Interviewer: The target is a sigma24-like specialized sigma subunit of RNA polymerase from Actinomycetes, possibly a single domain: MQSLIDESPSGADLLERARAGDQAAFTTLVEQHRDRLWAICLRITGNQHDAEDAMQDALVAAWRAIGNFRGDAQLSTWLYRIGSNAALARIRKRTDADDIADHDPMSHLDVAAQVVVSDRIAEALSQVPDAYRATFVLRVYGELSYSEIAEAQGIGLQTVRSRISRARSILSELLADLR

The starting design is a 74-residue minibinder: MTLDEYYSELEELIKKDPKKYKPPLMMLAVVLSPEENVDEAMKEIEEIYEEMEKNPEKVDEYAKKLIEVAKKYA

Co-folded model of the target and the binder:
């Protein structure tokens, strides 16, 4: 009996179909990376609204670029580069007019039902300079190597190392009371 | 909530969805470990995740081990 339930698409099949313009395949493929892409966008932008916008921008950019993806890097590395760039672009366009205190509904208490220390880390991340934060998030959340980050951001390998070390130093100092 | 209570909660979260809660665990290890230990802490966590992927039926054991590693380097 060869009917052969094994015709379900694999990740490699989905990629080839997406590269050929199959939007359903692209959607399925990206769904496999959605949680991590979301986390990257959220940690770079520092708030849910900008992260949603960055995520949408990233998915559109990825769709437009997937036909040119040659497979010379892992798909996740390629996608997370696009995500981090979209997130940085959103930060650069943002004004601070809508960050005012009227929108402080004790949100840390509600999130405490989930992971309180994670919220502390998110607040500290927002205080890291934007370029250092994006580099750091790609390392920790994106799991990119230093050389992959250097390629993704168009910076030297030693600059990547310096940015990650600086970001960690800032975070460690801001969160020292957790020890 | 104390740090010990947070570690217990994170352990339970990792048991339910190890991939989702890997970055929060990694962040905690990076932030709380002395700088000279950070690379080793990250590497050990990665190695445990690799073994857990090969043995998903043992997720409870690996979640415990991940928390122990984060505490060891802190």
């Amino acid at each position: 009996m060869q009917s052969l339930i094994d015709e379900s698409p694999s990740g490699a099949d989905l990629l080839e179909r997406a590269r050929a313009g199959d939007q359903a395949a692209f959607t399925t493929l990206v769904e496999q990376h959605r949680d991590r892409l979301w986390a990257i966008c959220l940690r770079i932008t520092g708030n849910q609204h900008d992260a949603e916008d960055a995520m949408q921008d990233a998915l559109v950019a990825a769709w437009r670029a997937i036909g040119n993806f040659r497979g010379d890097a892992q798909l996740s590395t390629w996608l997370y580069r696009i995500g981090s760039n979209a997130a940085l672009a959103r930060i650069r366009k943002r004004t601070d007019a809508d960050d005012i205190a009227d929108h402080d509904p004790m949100s840390h208490l509600d999130v405490a039902a989930q992971v309180v220390v994670s919220d502390r880390i998110a607040e500290a991340l927002s205080q890291v300079p934007d370029a250092y934060r994006a580099t750091f998030v790609l390392r920790v959340y994106g799991e990119l190597s230093y050389s992959e980050i250097a390629e993704a951001q168009g910076i030297g390998l030693q600059t990547v190392r310096s940015r990650i070390s600086r970001a960690r130093s800032i975070l460690s100092e801001l969160l020292a009371d957790l020890r | 909530m104390t740090l010990d209570e947070y570690y217990s909660e994170l352990e339970e979260l990792i048991k339910k969805d190890p991939k989702k809660y890997k970055p929060p665990l990694m962040m905690l290890a990076v932030v709380l470990s002395p700088e000279e230990n950070v690379d080793e802490a990250m590497k050990e966590i990665e190695e445990i995740y690799e073994e857990m992927e090969k043995n998903p039926e043992k997720v409870d054991e690996y979640a415990k081990k991940l928390i122990e590693v984060a505490k060891k380097y802190a």

Where do they meet?

Designer: The binder's second helix lies against a largely helical, hydrophobic patch formed by target I121, L125, F136, V140, Y141 and L171. Charged target residues, including R36, E143 and R168, surround it, and the binder's first and third helices touch the margins. All structures and binding effects here are inferred by computation, not measured.

Interviewer: What happens with L13E/P34I? Binder L13, in helix 1, grazes target Q114 and V115, while the loop residue P34 brushes target R168.

Designer: Predicted binding is weaker than for the starting design. E13 finds no steady partner, and I34 stays marginal. The binder shifts, losing its K22 salt bridge to target E143 and its M26 contact with target V140. Neither change can be blamed individually.

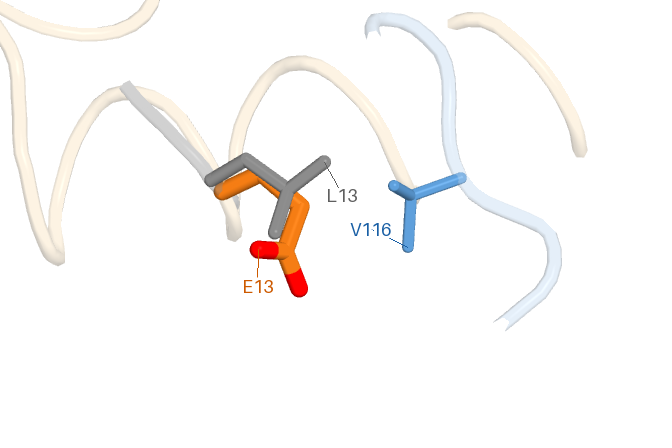
L13E near target V116, with the old binder laid onto the new pose, the old side chain gray, the new one orange and target residues blue. Each close-up shows one of several predicted models, with close polar atoms joined by dashes; some don't hold up in repeat predictions, and the text doesn't count them.

Interviewer: And Y6M? That helix 1 tyrosine rests against target V117.

Designer: The prediction is essentially unchanged, so the tyrosine stays. Methionine reaches target V117, R120 and L178, while binder M27 loses target V140. A flexible hydrophobic chain seems an adequate substitute for the ring.

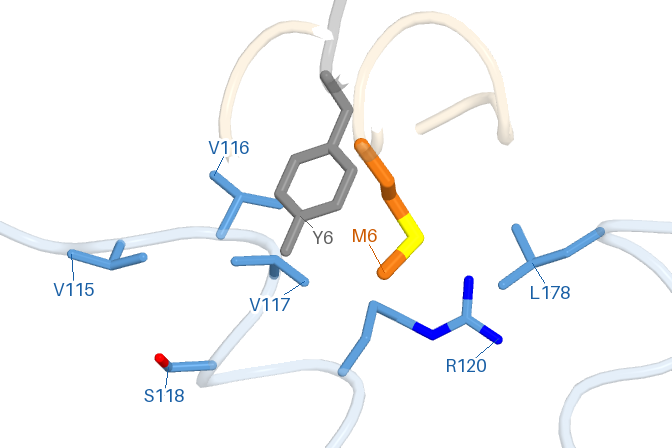
Y6M with target V116, V117, R120 and L178.

Interviewer: Binder E35, in helix 3, only skims target S165 and R168. What does E35G do?

Designer: It comes out about level and is not kept. The glycine backbone hydrogen-bonds to target R168, and in a shifted pose binder D39 pairs with target R139. These new contacts bring no clear net benefit.

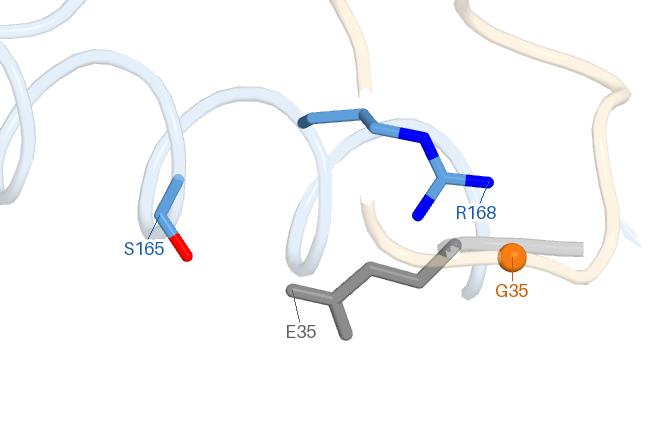
E35G beside target S165 and R168.

Interviewer: How about P23E, where the helix 2 proline sits against target R36 and Y141?

Designer: The calculation disfavors it. The glutamate touches target A39 and Y141 and forms a salt bridge with R43, but binder M27 and V38 lose their respective contacts with target V140 and R168. The lost packing may outweigh the charge pairing.

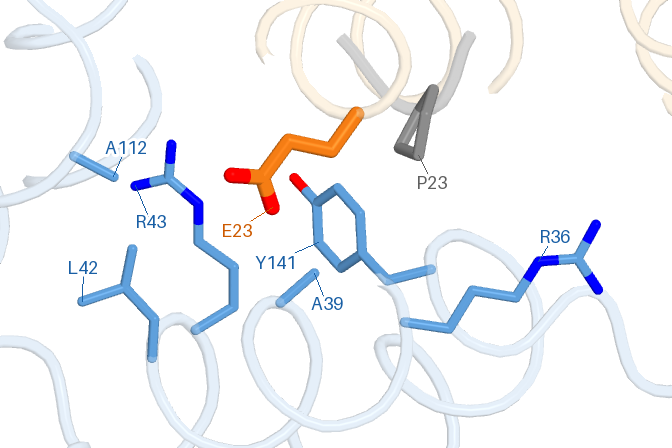
P23E among target R36, A39, R43 and Y141.

Interviewer: L3I alters a helix 1 leucine that just reaches target L178. Does it matter?

Designer: Expected affinity stays about the same, and leucine remains. Isoleucine touches that residue just as lightly, so the branching of the side chain probably matters little here.

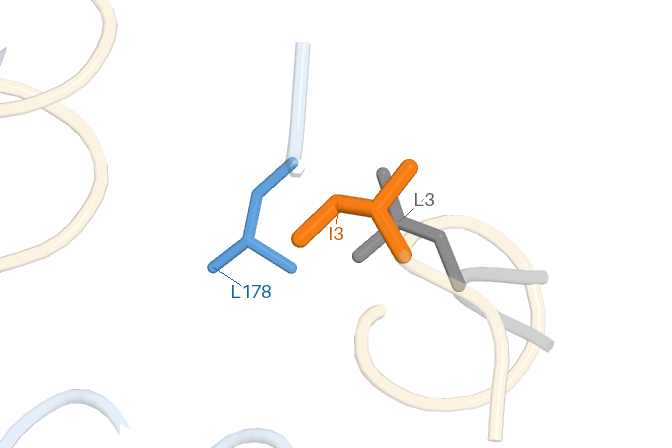
L3I next to target L178.

Interviewer: What about P23S, again replacing the proline that meets target R36 and Y141?

Designer: The modelled interface deteriorates. Serine keeps the Y141 contact but not the one with R36. It may give up some of proline's packing without supplying anything in return.

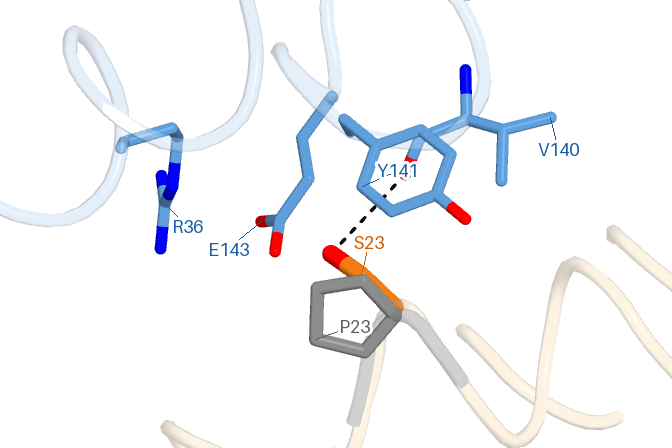
P23S with target R36, V140, Y141 and E143.

Interviewer: Binder M27, in helix 2, contacts target I121, L125, F136, V140 and Y141. How does M27R fare?

Designer: Predicted binding is far weaker, and the binder cannot be placed reliably, so there are no new contacts to interpret. The likely cause is the cost of taking a charged group out of water and burying it among hydrophobic residues.

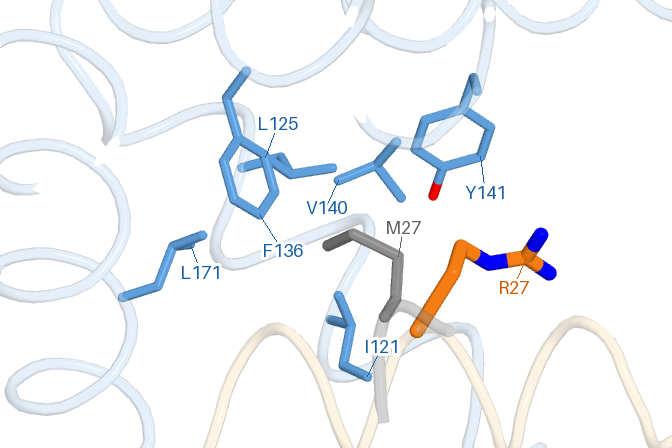
M27R with target I121, L125, F136, V140, Y141 and L171.

Interviewer: Take E9N/V31H. Binder E9, in helix 1, lightly touches target A113, Q114 and V115, and V31, in helix 2, leans on target L171.

Designer: This mutant comes out far behind in the prediction, with no trustworthy binding arrangement. A larger, more polar histidine may fit poorly against L171, but its effect cannot be separated from that of E9N.

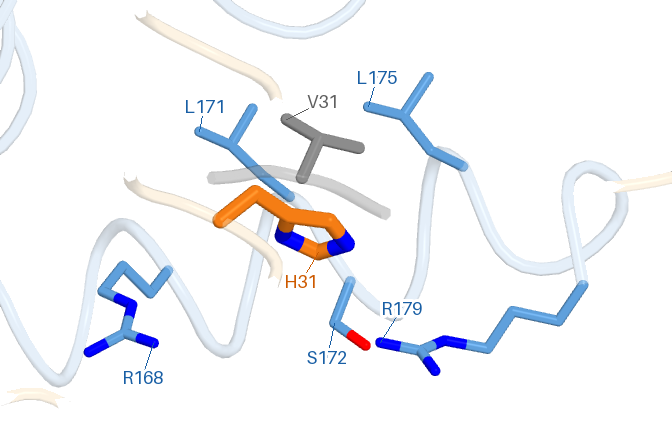
V31H with target R168, L171, S172, L175 and R179.

Interviewer: Binder E46, in helix 3, lies near the equally negative target E143. What follows from E46R?

Designer: The calculation has no real preference, so the starting design is still the current lead. Arginine settles against target E143 and binder D39 pairs with target R139, but binder K22 approaches the positive target R36, and some helix 2 packing disappears. The gains and losses may cancel.

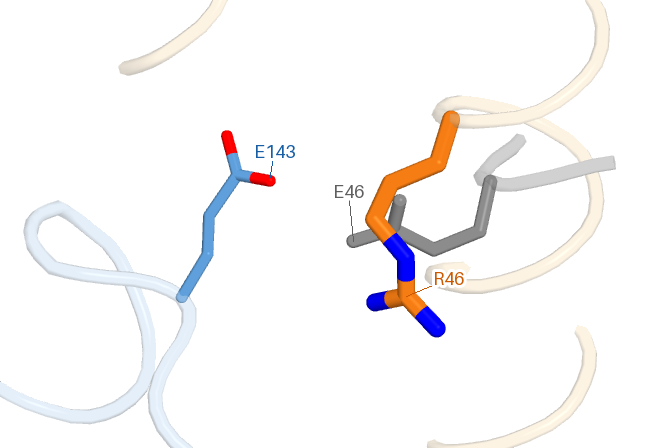
E46R beside target E143.

Interviewer: And P24D/E35R? Binder P24, in helix 2, has no consistent target contact, and E35 skims target S165 and R168.

Designer: The modelled interface improves, and this mutant becomes the current lead. D24 forms a salt bridge with target R43, hydrogen-bonds to Y141 and touches I121, while binder R35 remains peripheral. Binder Y6 and Y7 also engage target L178, although some packing against target R36 and R168 is lost. The contacts point to the aspartate, but this pair alone cannot assign the credit.

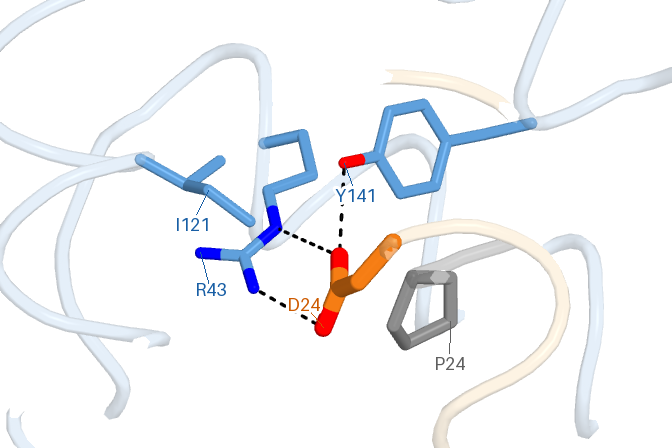
P24D with target R43, I121 and Y141.

Interviewer: What does D24N do to that aspartate's arrangement with target R43, Y141 and I121?

Designer: It is expected to reduce affinity sharply relative to the current lead. Asparagine still touches I121, but both the salt bridge and the hydrogen bond vanish. Because the two side chains are nearly the same size, the negative charge is probably what matters. D24 stays.

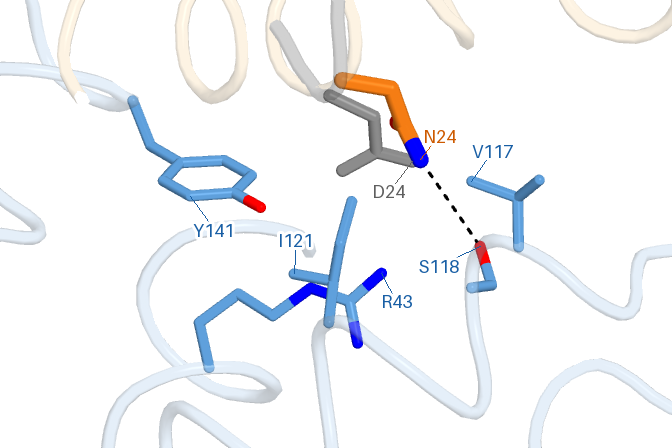
D24N among target R43, V117, I121 and Y141.

Interviewer: In the current lead, binder P23 rests on target Y141. What about P23G?

Designer: Predicted binding is stronger, and the change is carried forward. Glycine only brushes target V140 and Y141, while binder E9 gains a hydrogen bond to the backbone of target V117. Removing the ring may let helix 2 settle differently around its D24. Smaller size alone is no explanation, since serine falls behind proline in the starting design.

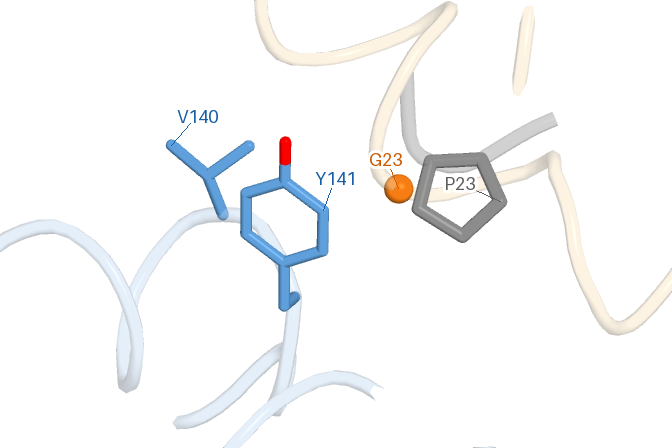
P23G near target V140 and Y141.

Interviewer: Binder M27 now touches target I121, L125, F136, Y141, L171 and L175. How does M27F compare?

Designer: It is favored by the calculation and joins the current lead. Phenylalanine meets the same target residues. Elsewhere, binder Y6 gains target V116 and binder V38 regains target R168, while binder L32 loses contacts. A larger, rigid ring plausibly fills this hydrophobic pocket more fully and suits its aromatic walls, without the charge that arginine brings.

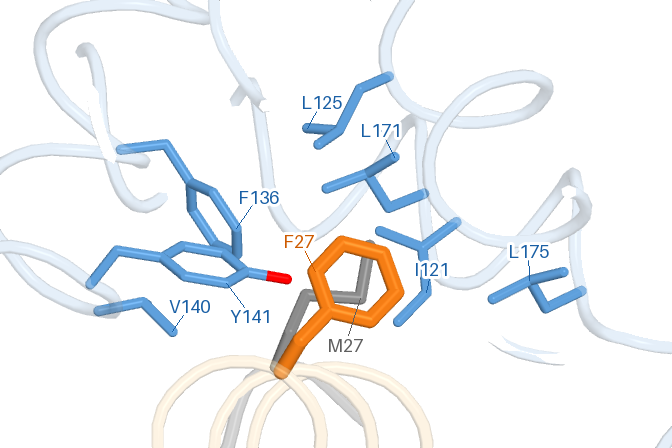
M27F among target I121, L125, F136, Y141, L171 and L175.

Interviewer: What about M1W, at the binder's tip, where methionine touches target V116?

Designer: The modelled interface is about as good as before, and methionine is retained. Tryptophan lies against the same valine, and its extra bulk apparently finds nothing more to hold.

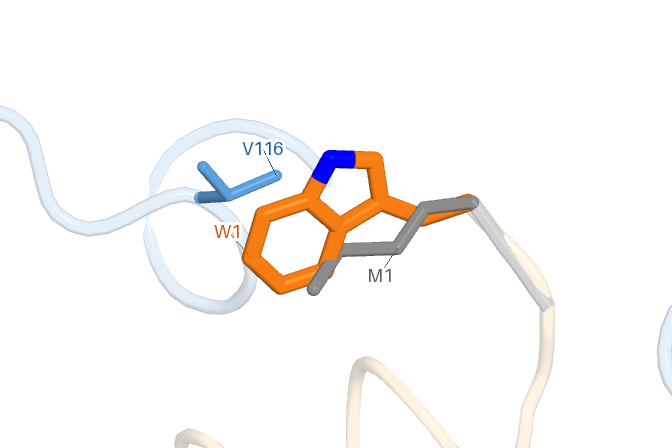
M1W beside target V116.

Interviewer: Consider E9S/G23S. Binder E9 now contacts target V115 and V116 and hydrogen-bonds to the backbone of V116 and V117, while G23 grazes target V140 and Y141.

Designer: The pair is expected to reduce affinity. S9 touches target A113 and V116 without those hydrogen bonds, and S23 meets target Y141. Serine may be too short to replace the glutamate, but it is also disfavored at position 23 in the starting design, so either change could contribute.

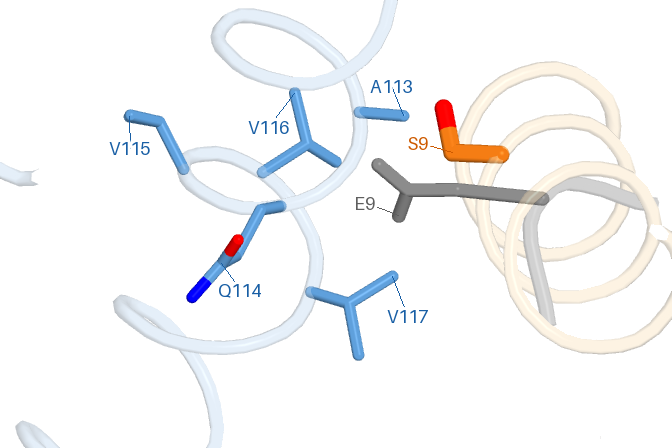
E9S alongside target A113 through V117.

Interviewer: And E9M/G23I, replacing the same glutamate at the target's V116 and V117 backbone and the same glycine near target Y141?

Designer: Predicted binding is much weaker than for the current lead. M9 touches target A113 and V116 but lacks the carboxylate that accepts the backbone hydrogen bonds. I23 lies against target Y141, and binder Y6 and K22 lose packing with target V116 and E143, respectively. Missing hydrogen bonds and crowding at position 23 are both plausible causes, and neither is isolated.

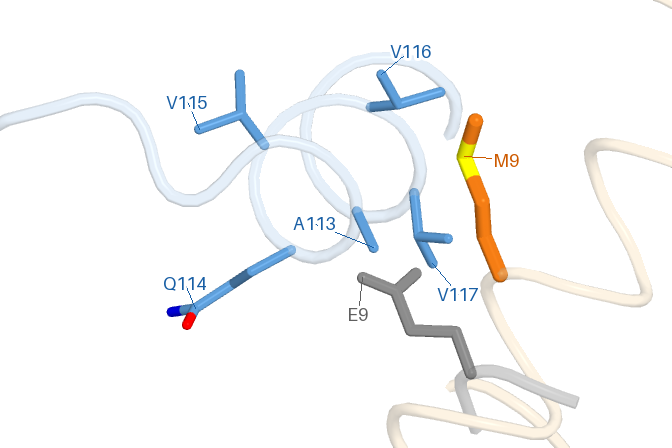
E9M alongside target A113 through V117.

Interviewer: Which design is best overall?

Designer: The one carrying P23G/P24D/M27F/E35R, which comes out far ahead of the start in the prediction and has a confidently modelled interface: MTLDEYYSELEELIKKDPKKYKGDLMFLAVVLSPRENVDEAMKEIEEIYEEMEKNPEKVDEYAKKLIEVAKKYA

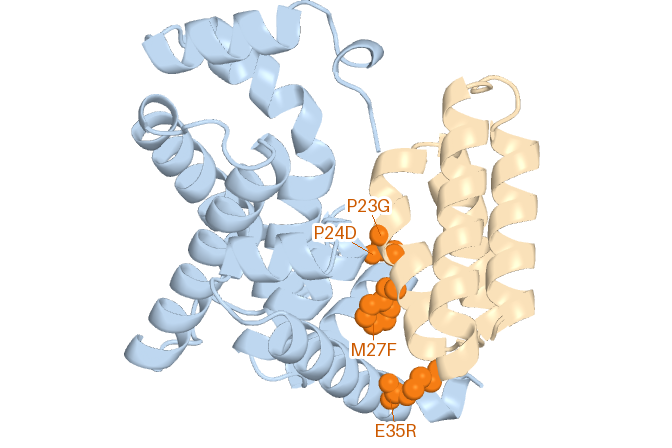
The whole final complex, with the target pale blue, the binder pale orange and the side chains that differ from the start as orange spheres.

Interviewer: So what does this target want from a binder?

Designer: The predictions favor an interface centered on helix 2. Binder position 27 needs a large hydrophobic side chain, with phenylalanine the best of those tried, for the pocket lined by target I121, L125, F136, Y141, L171 and L175. Position 24 calls for aspartate, which pairs with target R43 and hydrogen-bonds to Y141, and next to it glycine is preferred at 23. Binder M26, V30 and V31 extend the hydrophobic surface. On helix 1, tyrosine or methionine serves at 6, and glutamate at 9 appears useful for holding the target backbone, though it is never changed alone.

The calculations argue against burying a charge at 27, neutralizing 24, or putting serine or glutamate at 23. Isoleucine at 23 and histidine at 31 are also suspect, but only from paired changes. The single changes at binder positions 1, 3, 35 and 46 make little predicted difference, which suggests that fitting the pocket and its polar rim matters more than adjusting the edges.